# Side-chain swaps in a nanobody against triphosphate tunnel metalloenzyme

The target was triphosphate tunnel metalloenzyme: MGKEIERRFKLDGIPEGVDTVRFKLINQQFIVTGFEEVRVRKTVSGAIIKYNLTIKRGKGLERKETEVPITEQTYNRLVELSQHEPLEKVRYEVELENGKIAEIDRFFHDTSLVVVEVEFKTVEEAEQFKPPIWFGEEITRKSQYNSVDLWKSINGQGDQNNDIN

The starting nanobody, numbered sequentially along its chain, was: QVQLVESGGGLVQAGGSLRLSCAASGSISRIEAMGWYRQAPGKQRDFLAVINRRGRTIYADSVKGRFTISRDNAKNTAYLQMNSLKVEDTAVYYCAAYVDFFGGGEYWGQGTQVTVSS

Computed backbone of the complex, before any changes:
Amino acid sequence: MGKEIERRFKLDGIPEGVDTVRFKLINQQFIVTGFEEVRVRKTVSGAIIKYNLTIKRGKGLERKETEVPITEQTYNRLVELSQHEPLEKVRYEVELENGKIAEIDRFFHDTSLVVVEVEFKTVEEAEQFKPPIWFGEEITRKSQYNSVDLWKSINGQGDQNNDIN
Amino acid sequence: QVQLVESGGGLVQAGGSLRLSCAASGSISRIEAMGWYRQAPGKQRDFLAVINRRGRTIYADSVKGRFTISRDNAKNTAYLQMNSLKVEDTAVYYCAAYVDFFGGGEYWGQGTQVTVSS
């Protein structure tokens, strides 16, 4: 069980001249969405396809996280059990002037939404981070921009089903 | 083995249009997404557009409104319609395919040159 310390911002787009380190295609399906969030993710990057199951607890700046690799077969079986559309996005990795890597997500369901995330080793480092001028509104603590809530917005406006805990 | 073949490049005057095609062939189980990228001399490769298996698209801001990506799943082919071309659109254009399952991953074509003259 690790900790994830992360600040998140909205963007109007990627400014010119920002070097892209890596591009990834990411599909995510959520299995449990309540107190604990359980999701499966497929990531295509270069010659490699990775499949992971992730369990997250908490909200905001610091979250508890467990991530384990799963097989393609396990991923497909879990996705097949769902009648919901996956959350689909592309992720760019860019290097900031201070050497940190920012992850920028663009979403297939809502092309007007662009989110940047930066990870930190400690809460103190996160609080001291000064975002580049091209970062927009900070959304770290705004739950409607969490991946699970974006997924719900695609799938469940009429869905009153409580999450399975 | 997956092979990608781009076509449709060439010389065009500023303000003109071109349509690129990218056909995927070989042992293809399923193509999750197809995309277009370009690389101008001395620059890094830039993302332009991607279309997923469901037909949803993402565009780079620099080409939104001028370029349109589309896909024919039955032919495993992607298209890039480029309108209102500018001299700065001159580049080698690359197709990519993101293939699921066995033999999966990211595959690239060899590229096709697009030259926009003033």
């Amino acid at each position: 069980m690790g900790k994830e310390i992360e600040r998140r911002f909205k963007l109007d787009g990627i400014p010119e001249g920002v070097d892209t380190v890596r591009f990834k295609l990411i599909n995510q399906q959520f299995i449990v969405t309540g107190f604990e969030e359980v999701r499966v993710r497929k990531t295509v990057s270069g010659a490699i396809i990775k499949y992971n199951l992730t369990i997250k607890r908490g909200k905001g700046l610091e979250r508890k996280e467990t991530e384990v690799p799963i097989t393609e077969q396990t991923y497909n079986r879990l996705v097949e059990l769902s009648q919901h559309e996956p959350l689909e996005k592309v992720r760019y990795e860019v290097e900031l002037e201070n050497g940190k890597i920012a992850e920028i997500d663009r979403f297939f369901h809502d092309t007007s939404l662009v989110v940047v995330e930066v990870e930190f080793k400690t809460v103190e480092e996160a609080e001291q981070f000064k975002p580049p001028i091209w970062f927009g509104e900070e959304i770290t603590r705004k739950s409607q921009y969490n991946s699970v809530d974006l997924w719900k917005s695609i799938n469940g406006q009429g869905d009153q089903n409580n999450d399975i805990n | 083995q997956v092979q990608l073949v781009e076509s449709g490049g060439g010389l065009v005057q500023a303000g003109g249009s071109l349509r690129l095609s990218c056909a995927a062939s070989g042992s293809i189980s399923r193509i999750e997404a197809m995309g277009w990228y370009r690389q101008a001399p001395g620059k890094q490769r830039d993302f332009l557009a991607v279309i997923n298996r469901r037909g949803r698209t993402i565009y780079a801001d620099s080409v939104k409104g001028r370029f349109t990506i589309s896909r024919d799943n039955a032919k495993n082919t992607a298209y890039l319609q480029m309108n209102s071309l500018k001299v700065e659109d001159t580049a080698v254009y690359y197709c990519a395919a993101y293939v699921d399952f066995f033999g999966g991953g990211e595959y690239w074509g060899q590229g096709t040159q697009v030259t926009v003259s003033s």

All structures were predicted, and every statement about binding rests on computed assessments of their interfaces rather than on measurement.

## Y98->D

The first design, Y98->D in the binder's CDR3, ranked about level with the starting nanobody, which remained the parent sequence. Tyrosine had rested against target F23, L25 and V44, whereas the smaller aspartate reached only V44. The pose shifted, losing salt bridges to target K42 and R106 but adding CDR2 packing on target E85 and H109, which may have compensated.

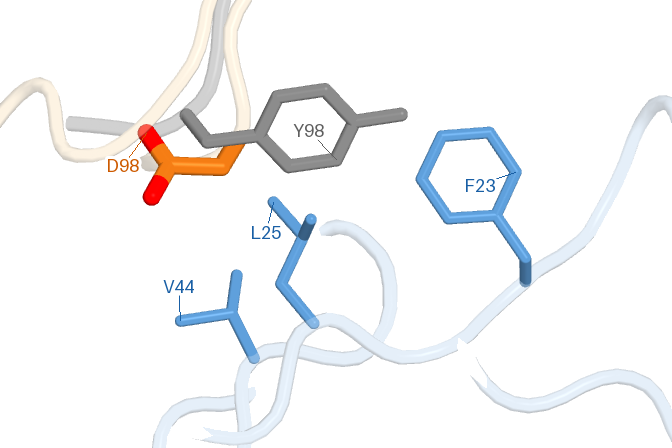
Y98->D beside target F23, L25 and V44, with the old side chain gray, the new one orange and target residues blue. Each close-up shows one of several predicted models, with close polar atoms joined by dashes; some don't hold up in repeat predictions, and the text doesn't count them.

## I58->V and Y98->H

Combining I58->V in CDR2 with Y98->H ranked far worse than the parent sequence. Binder I58 had packed against target V90, R106, F107 and F108, so both swaps altered largely hydrophobic contacts. The complex could not be modelled with confidence, and neither swap could be singled out.

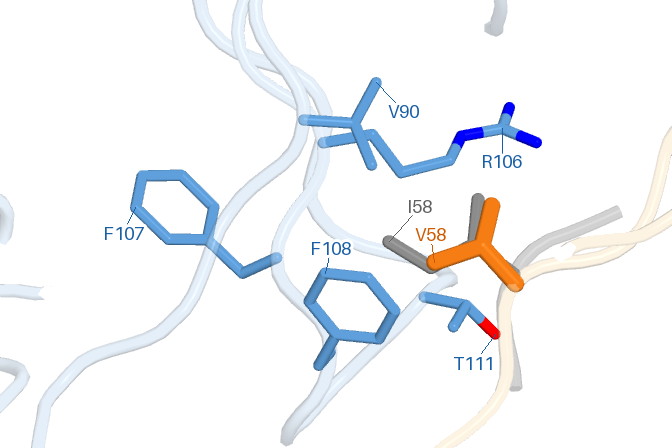
I58->V with target V90, R106, F107, F108 and T111.

## Y98->L

Y98->L was predicted to weaken binding greatly. Leucine kept only target F23 among the tyrosine's partners, and hydrogen bonds from binder E32 to target N27 and from binder E106 to target G46 were lost. Since aspartate had been tolerated here, loss of the aromatic ring alone was an unlikely explanation.

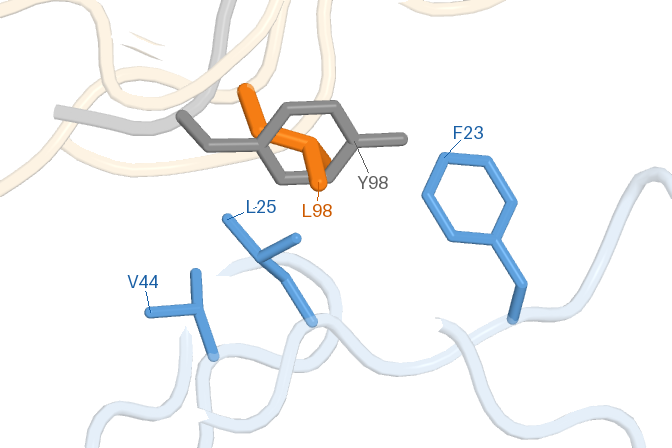
Y98->L beside target F23, L25 and V44.

## A33->F and G105->K

The design carrying A33->F in CDR1 and G105->K in CDR3 ranked far worse. The alanine had grazed target L25, and the glycine target V44, G46, A47 and I49. Bulky replacements may have crowded the interface, but no reliable pose emerged to show this.

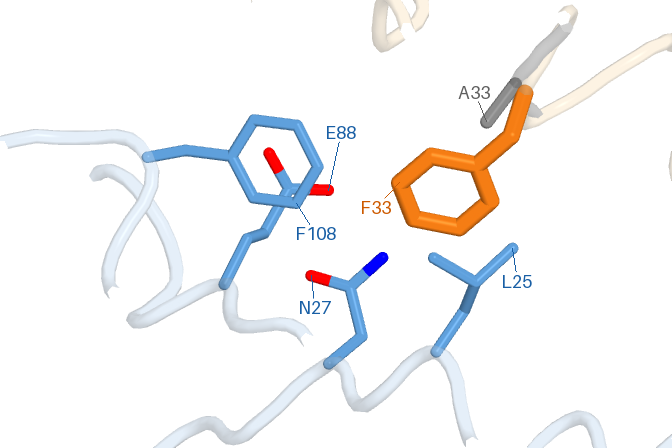
A33->F with target L25, N27, E88 and F108.

## T57->I and F101->D

Together, T57->I in CDR2 and F101->D in CDR3 were predicted to strengthen binding, and both entered the parent sequence. Isoleucine, like threonine, only brushed target F108 and T111. Binder F101 had packed on target E72, whereas aspartate made just a glancing contact with target I49. A more hydrophobic residue near target F108 might have helped, but the swaps were not separated, and contacts elsewhere were lost rather than gained.

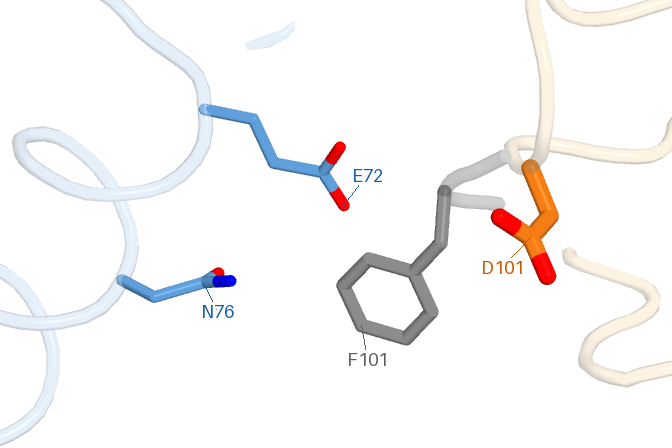
F101->D with target E72 and N76.

## R30->L and R54->N

Against the new parent sequence, R30->L in CDR1 with R54->N in CDR2 ranked worse. Leucine removed a positive charge near target K42 but found no lasting partner. Binder R54 had packed on target P86 and formed a salt bridge with target E88, while asparagine offered only a hydrogen bond to E88. Losing that charge pair may have outweighed any relief of repulsion.

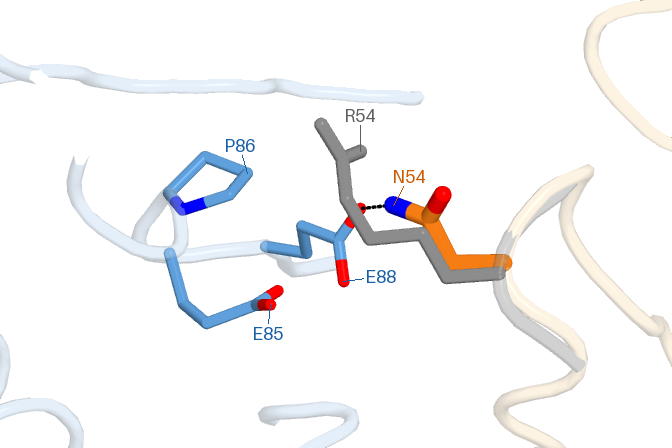
R54->N beside target E85, P86 and E88.

## R54->G

On its own, R54->G was predicted to weaken binding sharply. Glycine retained neither the packing on target P86 nor the salt bridge to target E88. This suggested that the arginine's reach and charge mattered, although added loop flexibility could also have contributed.

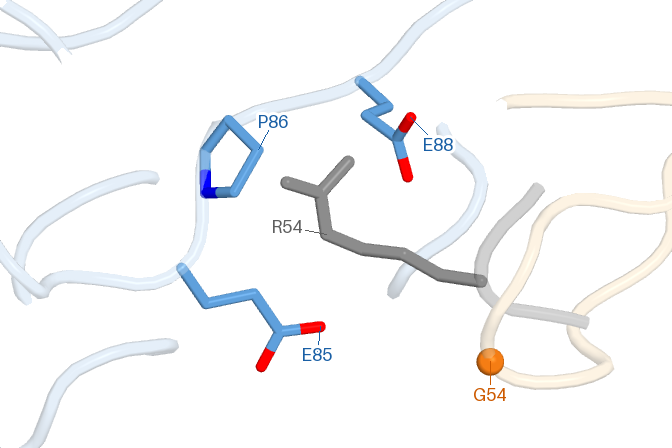
R54->G beside target E85, P86 and E88.

## Y98->I and V99->T

The CDR3 swaps Y98->I and V99->T left the ranking essentially unchanged and were not carried forward. Isoleucine preserved the tyrosine's packing on target F23 and L25, as suits a nonpolar side chain. Threonine stayed peripheral, lightly touching target V44 as well as the valine's neighbour, target I49.

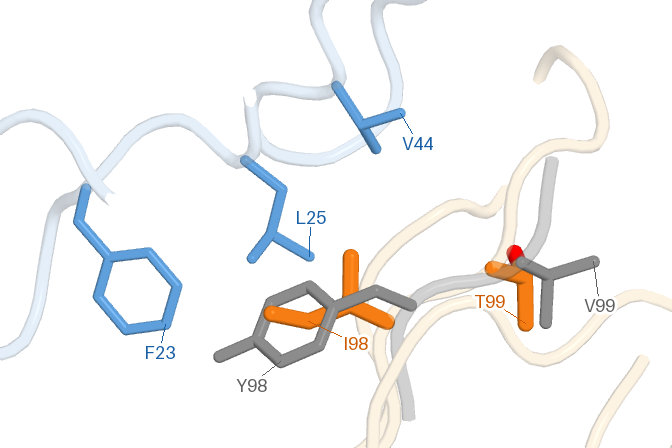
Y98->I and V99->T with target F23, L25 and V44.

## I57->L

The I57->L design ranked worse. Both isomers made only marginal contact with target F108 and T111, so the contacts did not explain the difference. Isoleucine's branching next to the backbone may have better suited the local conformation.

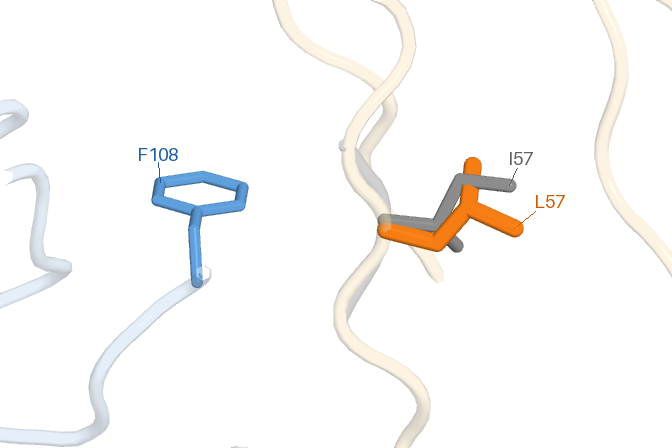
I57->L near target F108.

## R53->D and I57->Y

Weaker binding was predicted for R53->D with I57->Y, both in CDR2. Arginine had sat near the positive target K42, and aspartate now sat near the negative target E88, exchanging one like-charge pairing for another. Tyrosine still only skimmed target F108 and T111, and binder E32 lost its hydrogen bond to target N27.

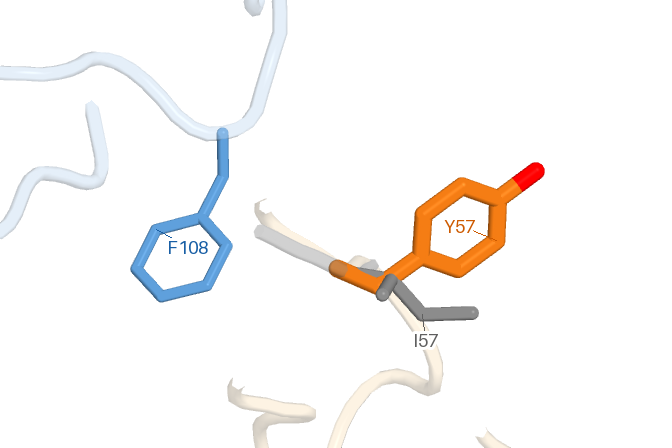
I57->Y near target F108.

## R54->Y

R54->Y ranked far worse than the parent sequence. The ring packed against target E85 and P86, and binder R56 gained packing too, but the salt bridge to target E88 was gone. As with the earlier replacements, the result suggested that this acidic patch favored a positive charge.

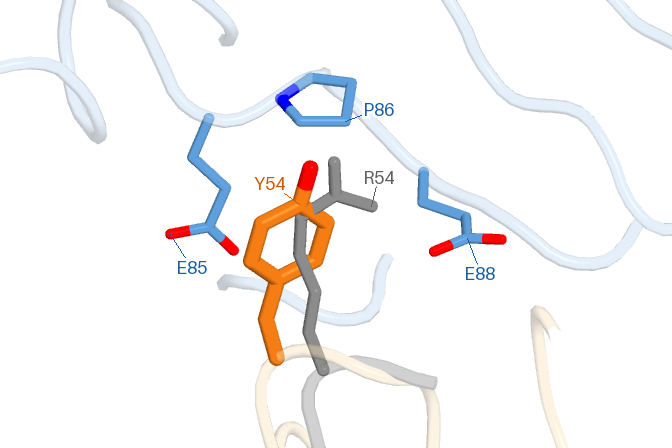
R54->Y beside target E85, P86 and E88.

## I57->T and E106->D

The reversion I57->T, paired with E106->D in CDR3, was predicted to weaken binding substantially. Threonine kept the faint contacts with target F108 and T111, while the shorter aspartate largely withdrew from target G46, where glutamate had packed. The hydrogen bond from binder E32 to target N27 also disappeared. Either swap could have been responsible.

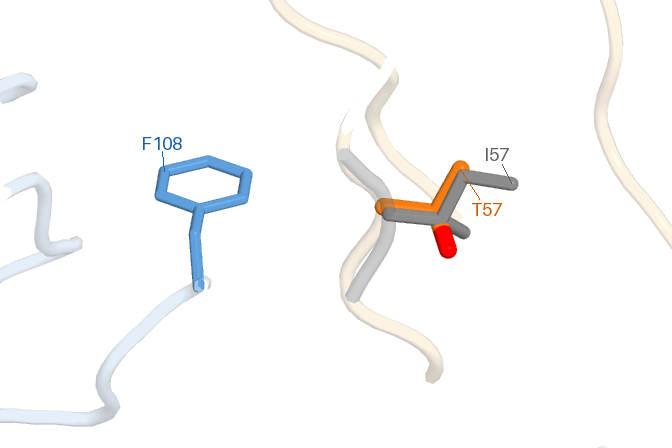
I57->T near target F108.

## N52->G and G103->R

With N52->G in CDR2 and G103->R in CDR3, the design ranked far worse. Asparagine had hydrogen-bonded to target E88 and packed on target F108, and binder G103 had lain at the edge of target A47 and I49. Removing the amide or adding bulk could have been costly, but the binder could not be placed reliably.

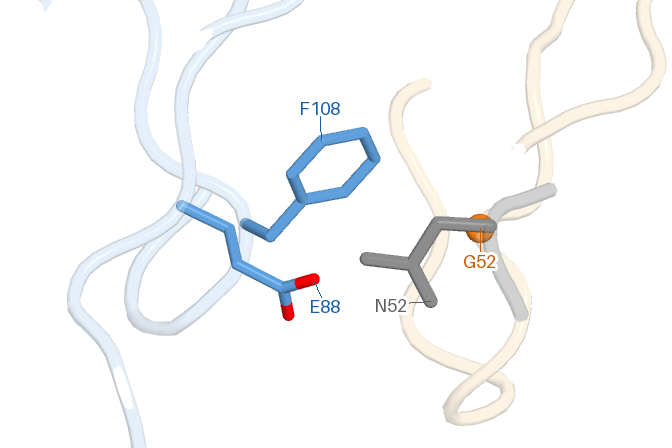
N52->G with target E88 and F108.

## G103->K and G104->S

Much weaker binding was predicted for G103->K with G104->S. Both glycines had grazed target A47 and I49. Lysine made no stable contact, serine brushed only A47, and binder E32 lost its hydrogen bond to target N27. The loop may have needed backbone shapes that glycine adopts most easily.

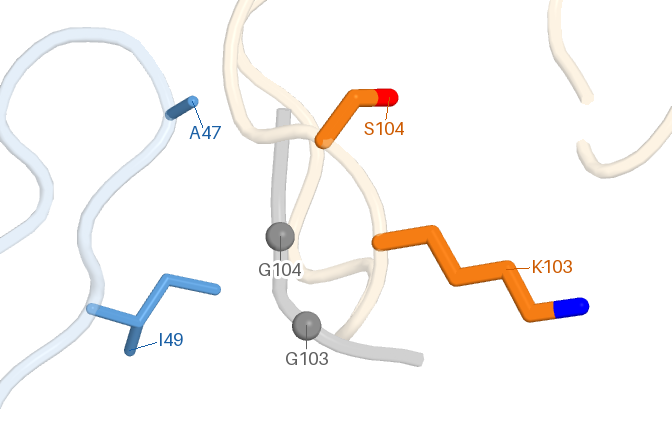
G103->K and G104->S with target A47 and I49.

## G105->N

G105->N ranked worse. Asparagine, like glycine, scarcely touched target G46 and A47. Binder E106 gained a salt bridge to target R22, but binder D100 approached the like-charged target E72 and the hydrogen bond to target N27 was lost, suggesting an indirect cost.

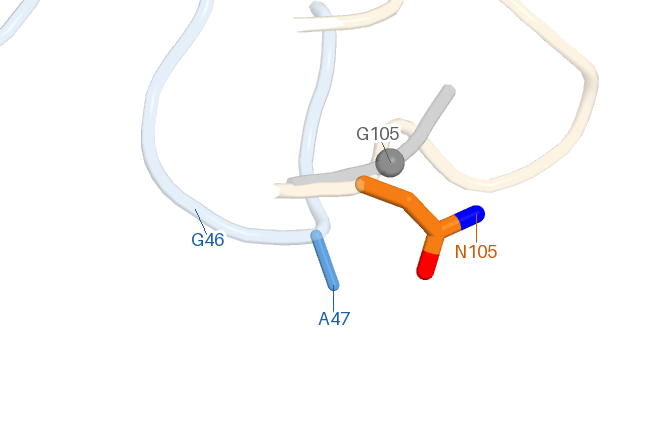
G105->N beside target G46 and A47.

## R54->G and I58->L

Pairing R54->G with I58->L ranked far worse. The swaps removed the arginine that paired with target E88 and reshaped the side chain lying against target V90, R106 and F108. No dependable pose was obtained, and because R54->G alone had been very damaging, the leucine's effect remained unknown.

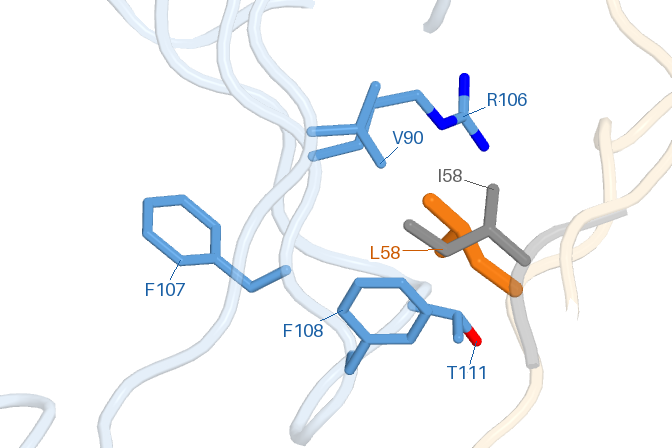
I58->L with target V90, R106, F107, F108 and T111.

## Y59->D

Y59->D in CDR2 was predicted to strengthen binding and joined the parent sequence. Tyrosine had hardly touched target R106, whereas the new residue formed a backbone hydrogen bond to it. Binder D61 lost its salt bridge to that arginine, but binder V50, I58 and D100 gained packing on target F23, F107 and K42, respectively. The benefit may therefore have come from closer seating of the binder rather than direct charge pairing.

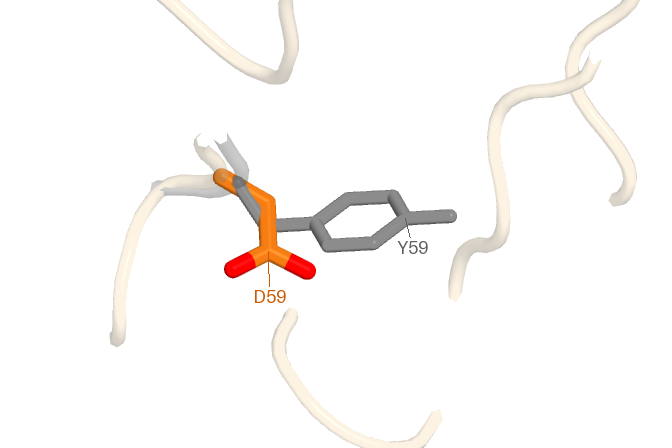
Y59->D, with no target residue near enough to be drawn.

## D100->Y

The CDR3 swap D100->Y ranked far worse than the updated parent sequence. Tyrosine still packed on target K42 but could not replace the aspartate's salt bridge, and binder A33 and V50 lost packing on target L25 and F23. The lysine appeared to need an acidic partner here.

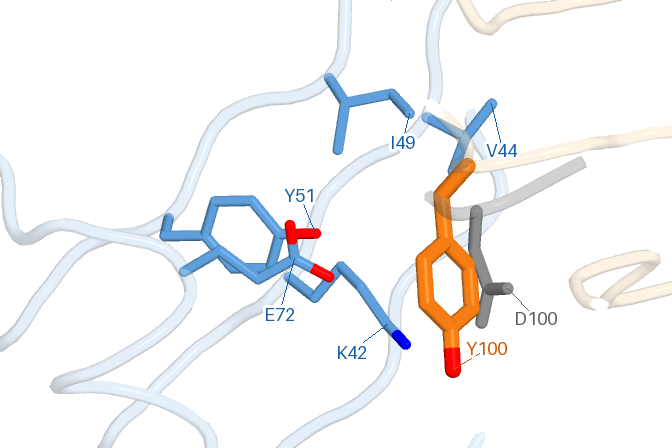
D100->Y with target K42, V44, I49, Y51 and E72.

## T57->I, Y59->D and F101->D together

The best design carried these three swaps and ranked better than the start, with a moderately confident predicted interface.

Its sequence was: QVQLVESGGGLVQAGGSLRLSCAASGSISRIEAMGWYRQAPGKQRDFLAVINRRGRIIDADSVKGRFTISRDNAKNTAYLQMNSLKVEDTAVYYCAAYVDDFGGGEYWGQGTQVTVSS

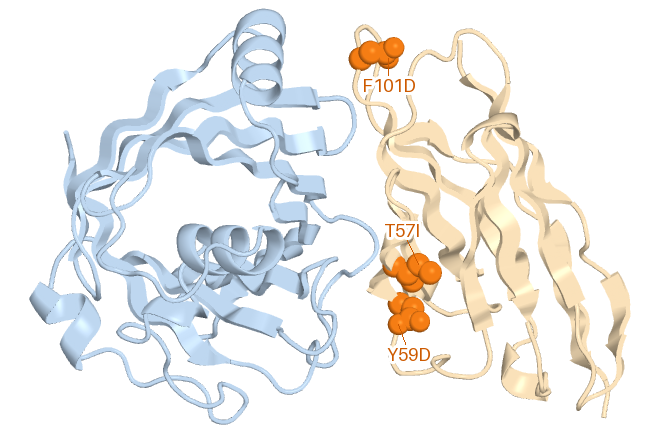
The whole final complex, with the target pale blue, the binder pale orange and side chains differing from the start as orange spheres.

The predictions favored complementary charges at two sites: arginine at binder position 54 for target E88, and aspartate at 100 for target K42. In the final model, binder E32 also paired with target K42, binder R56 paired with target E85, and binder N52 hydrogen-bonded to target E88, although none of these was swapped alone.

Nonpolar packing completed the modelled interface. Binder V50 and I58 lay against target F108, binder F47 and Y98 against target F23, and framework Y37, R45 and W108 against target V21. Position 98 tolerated some replacements but followed no simple rule. At the margins, the predictions favored aspartate at 59 and isoleucine at 57, with aspartate at 101 supported only alongside that isoleucine.

By the same predictions, the swaps to avoid were those that traded the salt bridges at 54 or 100 for aromatic packing, enlarged the glycines at 103 to 105, or disturbed the hydrogen bond from binder E32 to target N27, whose loss repeatedly accompanied a worse ranking.